The starting design was a minibinder of 88 residues, modelled against a cupin domain-containing protein from Actinoalloteichus. The binding changes described here, like the structures behind them, were computed rather than measured.

Target sequence: MSVIGDDGWHLARAGTGDAAQGPQGQLLTTTISQEICGASQLGAGLVHMPPGHHSRAHLHRDAELIVHVIEGNAVTLLGERLERVVFHDPGDTLFIAPGVPHAAVNLSRSHPIRAIEVRGDQCFNADVVPLPELDEIVGHAATRLQDEFAGDARPTER

Starting design: MRELTFEVVDSDDDRARVIARTDDGEEVAELTIRFDRRGRVVEYLVTPLADDDDEWGVGYFRAANGNLYRAAVDSRNGIGVASLVSRR

The predicted pose of the binder on its target:
Amino acid sequence: MSVIGDDGWHLARAGTGDAAQGPQGQLLTTTISQEICGASQLGAGLVHMPPGHHSRAHLHRDAELIVHVIEGNAVTLLGERLERVVFHDPGDTLFIAPGVPHAAVNLSRSHPIRAIEVRGDQCFNADVVPLPELDEIVGHAATRLQDEFAGDARPTER
Amino acid sequence: MRELTFEVVDSDDDRARVIARTDDGEEVAELTIRFDRRGRVVEYLVTPLADDDDEWGVGYFRAANGNLYRAAVDSRNGIGVASLVSRR
Repeated sequence: MSVIGDDGWHLARAGTGDAAQGPQGQLLTTTISQEICGASQLGAGLVHMPPGHHSRAHLHRDAELIVHVIEGNAVTLLGERLERVVFHDPGDTLFIAPGVPHAAVNLSRSHPIRAIEVRGDQCFNADVVPLPELDEIVGHAATRLQDEFAGDARPTER
Repeated sequence: MRELTFEVVDSDDDRARVIARTDDGEEVAELTIRFDRRGRVVEYLVTPLADDDDEWGVGYFRAANGNLYRAAVDSRNGIGVASLVSRR
């Protein structure tokens, strides 16, 4: 199957794609997709998450997903009520199965997150299902997590 | 924000299970927490145990790894946080 250029490869150069708001409320630059390079199994994109931001709650209907953090302080909320909280540092890779509700939180109010997402969705953003009923929970959790991260350990005397 | 007692039910070097209680003894949430080798909180699960109020509660616990942690829960929304305060 010939879905990639003549030699069977494609390089997405950093800084050449357009960032756009994805359906989950994150700034995404799609780098690999069927439209860009004829990919048939995978989509990939760069994530830029400004200081103090969080995504909306969502799931992927059929696509598996990985997130690999390049820079920043990331948390992912997961589960039917977003009850699981997972911290992942630069260099960590998180896998999320299809159908699992999740939301991403930038813990830092001063530093952005940069990450790579790869999805089993050759259109990259075609398999995102919003879960607006969970967005209030995301907001509450994000605020508290960001407050804790700000190093608001009380003075050593209490 | 109300004060809660966080009782360590089970703990070892890389995990703790704690139950948050009000001062009259009501269990409001359970946190199942994992730590990395430096004692940082890297993952946790919040399980609500009571359907009661919208106020955040806060407290401290010492895990089996010797470290002091601060935790807070909002039992109505089923959310919580935990973070390392100091190492032993």

The binder laid its fourth strand alongside a target strand, with V42, Y44 and V46 making backbone hydrogen bonds to the target's F87, V85 and E83. Nearby, binder residues R40 and E43 formed salt bridges with the target's D89 and R84. The binder's seventh strand rested on a helical stretch of the target, I79 against I137, H140 and A141, and V81 against R144, L145 and E148. The target's E148 also drew a salt bridge from binder R70 and a hydrogen bond from binder S83.

Each design below was compared with the parent sequence, meaning the best one up to that point. All mutations were in the binder.

## Design 1

V41F with V81T was predicted to be very harmful. Loop residue V41 had only grazed the target's F87, whereas V81 had nestled against the target's R144, L145 and E148. Threonine is about valine's size but polar, so it may have suited that patch poorly. No reliable pose emerged, however, and the bulky F41 could equally have been responsible.

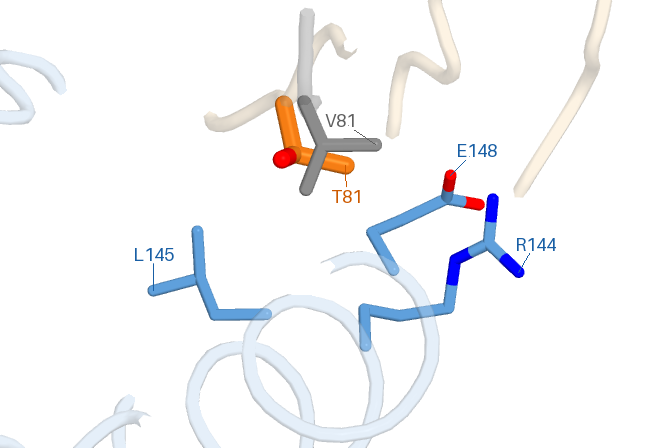
V81T beside target R144, L145 and E148, with the old side chain gray, the new one orange and target residues blue. Each close-up shows one of several predicted models, with close polar atoms joined by dashes; the description keeps to bonds found in a majority of the models.

## Design 2

The pair V46I and N77Y came out ahead in the prediction and became the parent sequence. I46 kept the backbone hydrogen bond to the target's E83. In a loop, N77 had hardly reached the target's I137 and H140, but Y77 lay against both and against E136, hydrogen bonding to E136 and H140. Tyrosine offers a broad ring and a polar tip, a plausible match for this mixed surface, although the two mutations were not separated here.

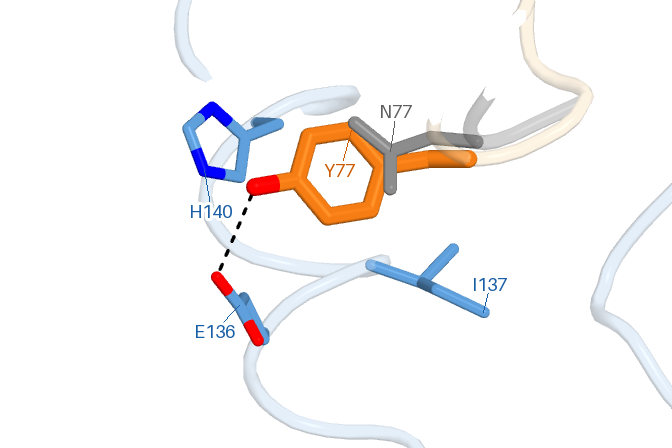
N77Y with target E136, I137 and H140.

## Design 3

V81H and S83R together were inferior by the score. Of valine's partners on the target, H81 retained E148 but lost R144 and L145. R83 replaced serine's hydrogen bond with salt bridges to the target's E148 and D152. Those looked attractive, but exposed charge pairs compete with water and may not have repaid the lost packing.

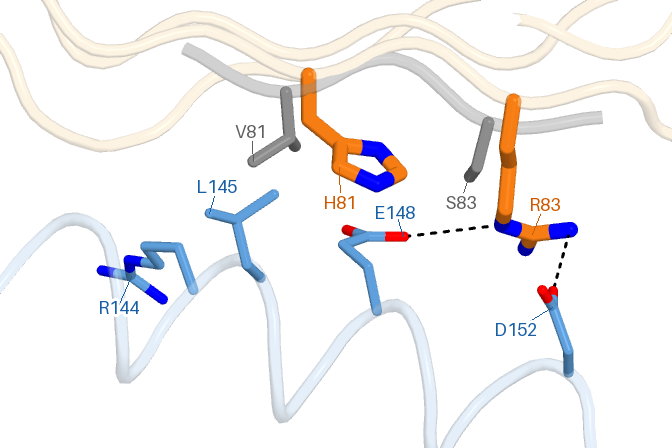
V81H and S83R among target R144, L145, E148 and D152.

## Design 4

Combining E3R with A72P left the design behind in the prediction. Position 3 had no lasting target contact with either side chain. In the sixth strand, A72 had brushed the target's R144, while P72 sat against E148; elsewhere, binder Y77 lost its hydrogen bond to the target's H140. Proline lacks the backbone NH used in strand pairing, so it may have disturbed the binder's sheet.

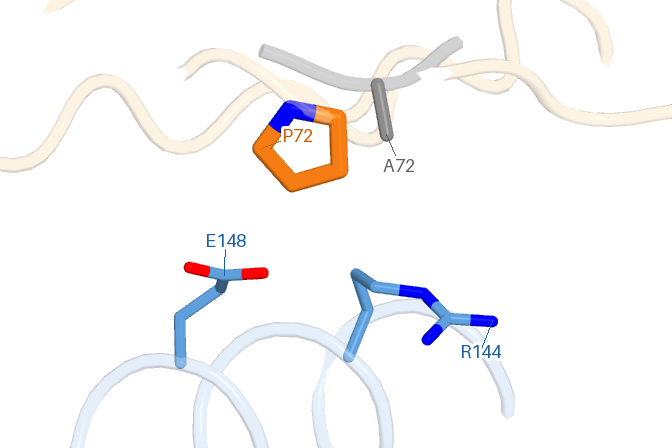
A72P near target R144 and E148.

## Design 5

E3R, T32D and R76K were jointly predicted to be helpful, and all were carried into the parent sequence. None of these positions held a steady target contact before or after. The pose shifted and binder S83 gained packing against the target's E148, but the contacts did not explain how the mutations helped. E3R had now appeared in both a loss and a gain, leaving its own effect unknown.

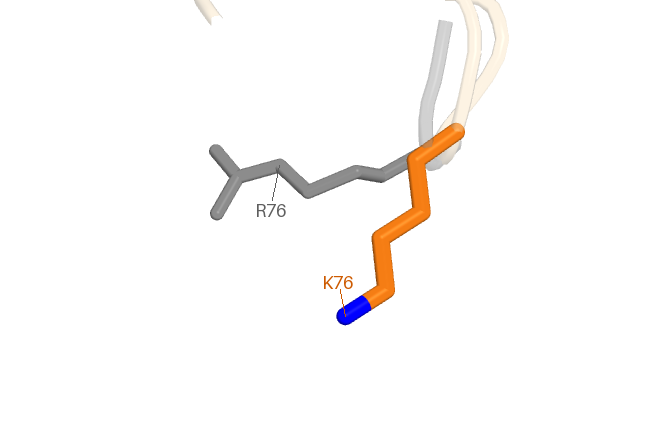
R76K, with no target residue close enough to be drawn.

## Design 6

The score rated V42A with V85I inferior. A42 preserved the backbone bond to the target's F87, and binder position 85 lost its faint touch on the target's E157. The binder moved, bringing its V41 against target F87 and its I46 against target E83, yet these additions did not rescue it. Alanine favors strands less than valine does, which may have loosened the pairing edge.

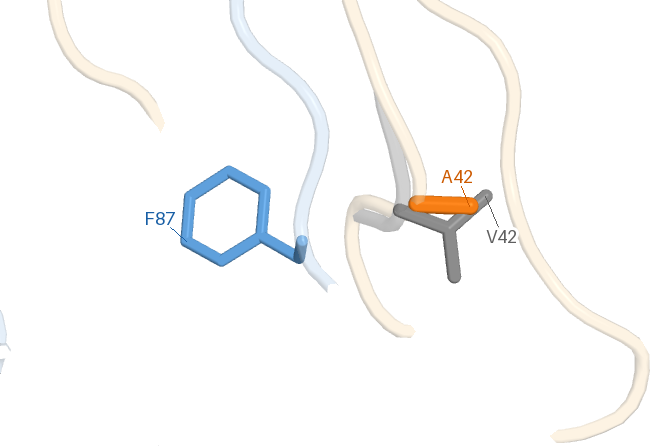
V42A next to target F87.

## Design 7

L45K, G80E and L84W came out far behind in the prediction. K45 still lay against the target's E83 and R84, but brought a positive charge close to that arginine. G80 had skimmed the target's L145, whereas E80 pressed a negative charge against the target's E148. W84 lost leucine's marginal contact with target D152, and binder V81 came away from target L145. Repulsion at both parts of the interface probably contributed.

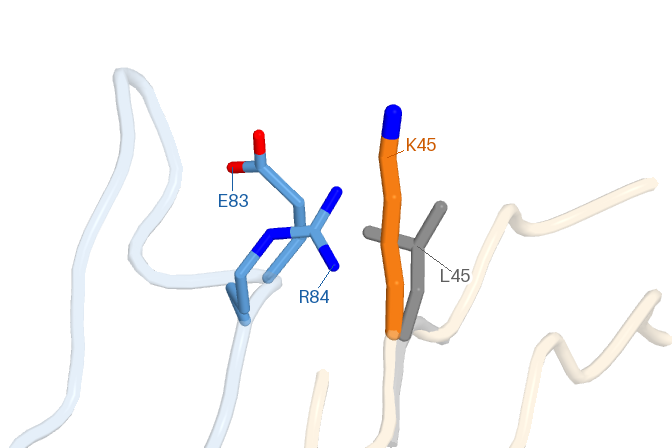
L45K beside target E83 and R84.

## Design 8

A large predicted loss followed E55D, Y77N and L84P. Restoring asparagine at 77 gave a hydrogen bond to the target's H140 but surrendered the ring's packing and the bond to target E136. Neither D55 nor P84 engaged the target, and the pose shifted. The result was consistent with tyrosine being useful, though a proline in the seventh strand could have done much of the damage.

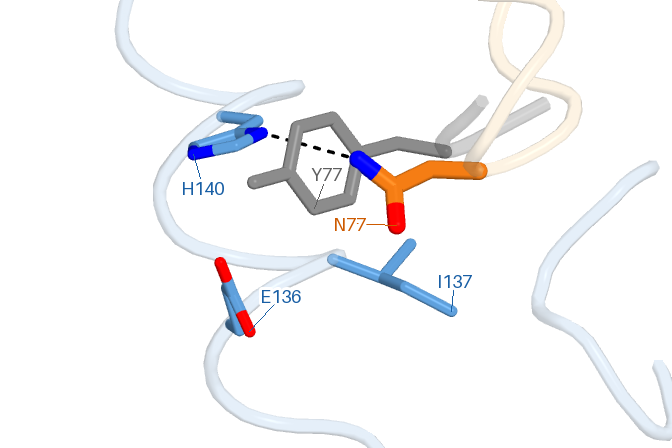
Y77N with target E136, I137 and H140.

## Design 9

R40V, S83D and V85Y were far inferior by the score. V40 could not keep arginine's salt bridge to the target's D89. D83 exchanged serine's hydrogen bond and packing for a like charge near the target's E148, and Y85 found no stable partner as the binder moved. Losing an attraction while adding a repulsion was a likely explanation.

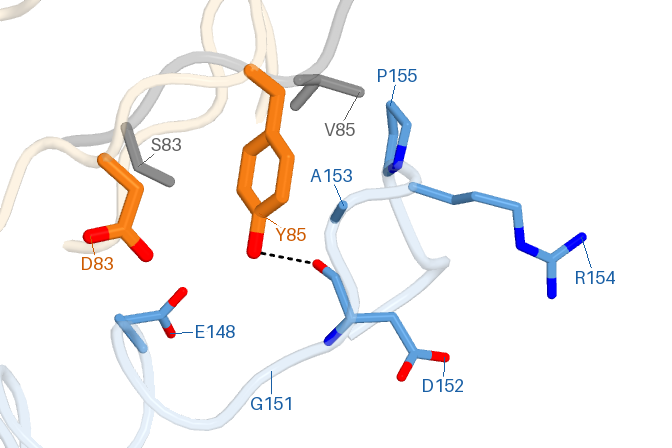
S83D and V85Y near target E148 and the stretch from G151 to P155.

## Design 10

V42A, this time with E43Q, was predicted to be harmful. The backbone bond from position 42 to the target's F87 again survived. Q43 stayed against the target's V86, but made only a hydrogen bond to target R84 where glutamate had packed and formed a salt bridge. Neutralizing that pair may have mattered, although V42A had also been part of an earlier loss.

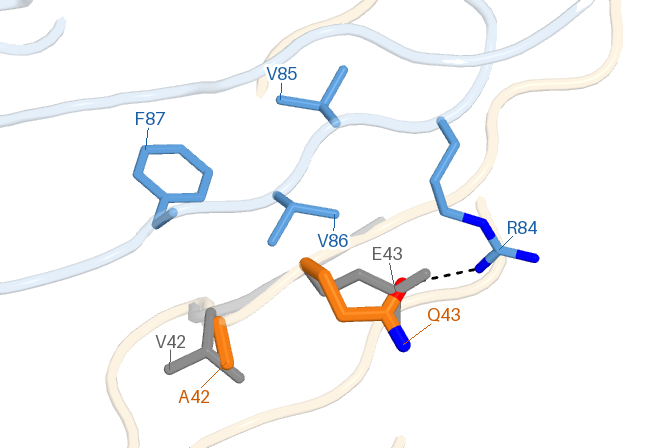
E43Q and V42A along target R84, V85, V86 and F87.

## Design 11

With E43S, V81P and L84Y, the design fell far behind in the prediction. The short S43 still touched the target's V86 but no longer reached R84. P81 lost valine's whole patch of target R144, L145 and E148, and Y84 made no steady contact. In the shifted pose, binder D74 gained a hydrogen bond to the target's H140, apparently little compensation for weakening both anchoring regions.

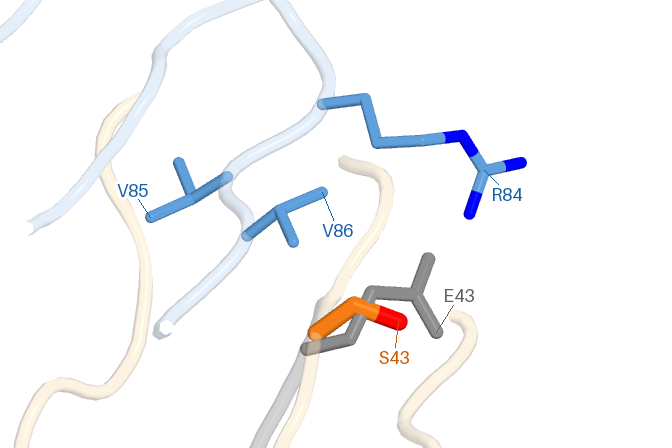
E43S opposite target R84, V85 and V86.

## Design 12

The combination of K76H, A82G and L84S was predicted to be strongly harmful. Only L84 had touched the target, and weakly; none of the replacements did so steadily. The pose moved, and binder I79 traded the target's H140 for I137, so direct contacts explained little. Every design that replaced L84, whether with a large or small residue, fared very poorly. Leucine may therefore have supported the binder's own fold, though it was never mutated alone.

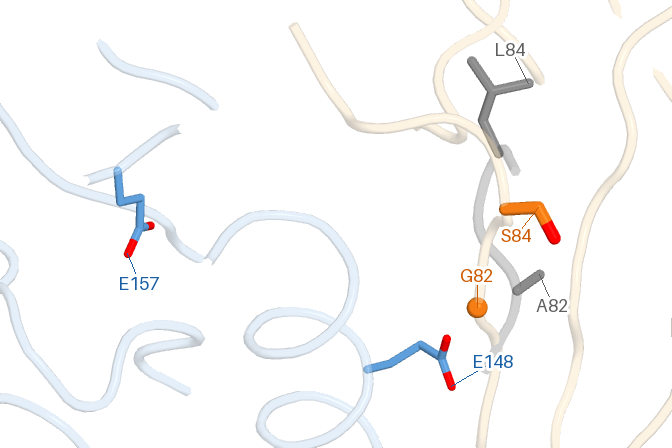
L84S and A82G, with target E148 and E157.

## Design 13

Y44W plus A82W proved greatly inferior by the score. Y44 had both paired with the backbone of the target's V85 and packed against target V85 and F87, while A82 had no regular target partner. No dependable pose was found for the mutant. Either tryptophan might have been too large for its surroundings, at the interface or within the binder.

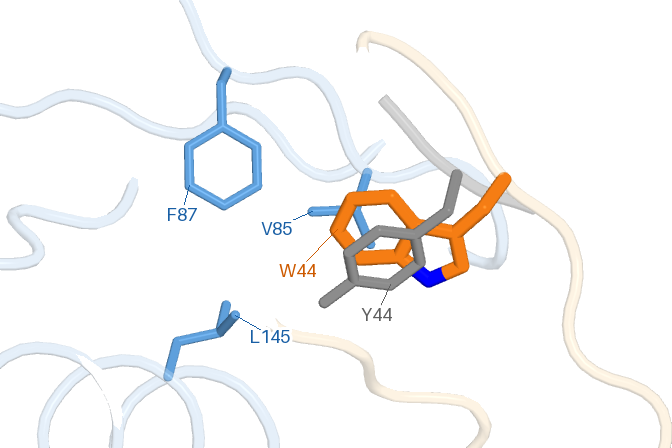
Y44W among target V85, F87 and L145.

## Design 14

The prediction put L45W with I46V far behind. W45 stayed on the target's R84 but lost leucine's contact with target E83. V46 kept its backbone bond to that E83 and added one to target R81, while binder S83 lost its packing on target E148. Since valine had served at 46 in the starting design, tryptophan was the likelier culprit, perhaps fitting less neatly than leucine.

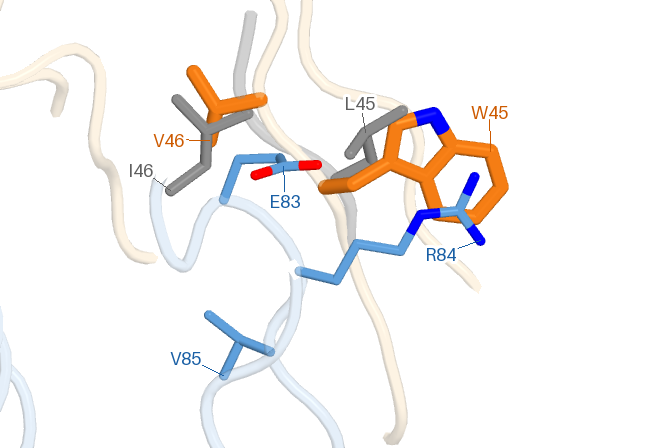
L45W and I46V along target E83, R84 and V85.

## Design 15

L45N and G80D were predicted to do considerable harm. N45 hydrogen bonded to and packed against the target's R84 but let go of target E83, and D80 made no lasting contact. As the pose shifted, binder Y77 lost its bond to target E136, and binder I79 left target H140 and A141. Designs with lysine, tryptophan or asparagine at 45 had all fared poorly, suggesting a preference for leucine's moderate, nonpolar bulk, though other mutations always came with them.

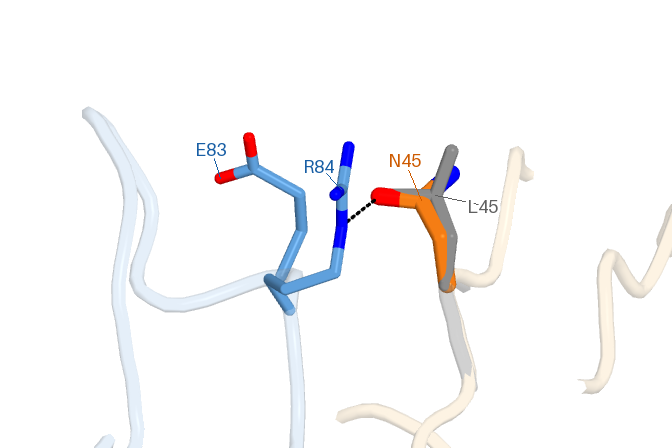
L45N beside target E83 and R84.

## What the target wants

The best design overall was design 5, which carried E3R, T32D, V46I, R76K and N77Y. It came out ahead of the start in the prediction, with a confidently modelled interface.

Final sequence: MRRLTFEVVDSDDDRARVIARTDDGEEVAELDIRFDRRGRVVEYLITPLADDDDEWGVGYFRAANGNLYRAAVDSKYGIGVASLVSRR

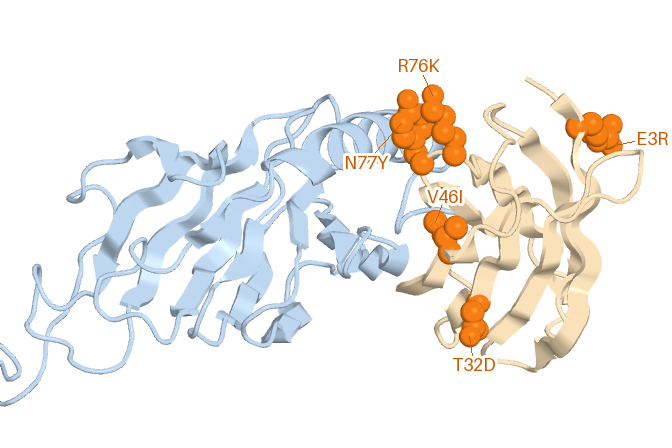
The final complex, with the target pale blue, the binder pale orange and side chains that differ from the start as orange spheres.

Because mutations came in groups, preferences at single positions remain inferences. Along the target's strand from E83 to F87, the predictions favored backbone pairing through binder V42, Y44 and I46, with tyrosine's ring on target V85 and F87 and a leucine at 45 across target E83 and R84. They also favored opposite charges: binder R40 for target D89, and binder E43 for target R84.

On the target's helical stretch, they favored a tyrosine at binder position 77 reaching E136 and H140, and nonpolar, branched side chains at 79 and 81. Binder W56 lay against target R144, while binder R70 and a small, neutral S83 attended target E148.

The predictions argued against positive charge beside target R84, acids at binder positions 80 and 83, prolines within the binder's strands, tryptophans in and around the interface, and replacing binder L84. Extra contacts seldom made up for disturbing the ones that already held the binder in place.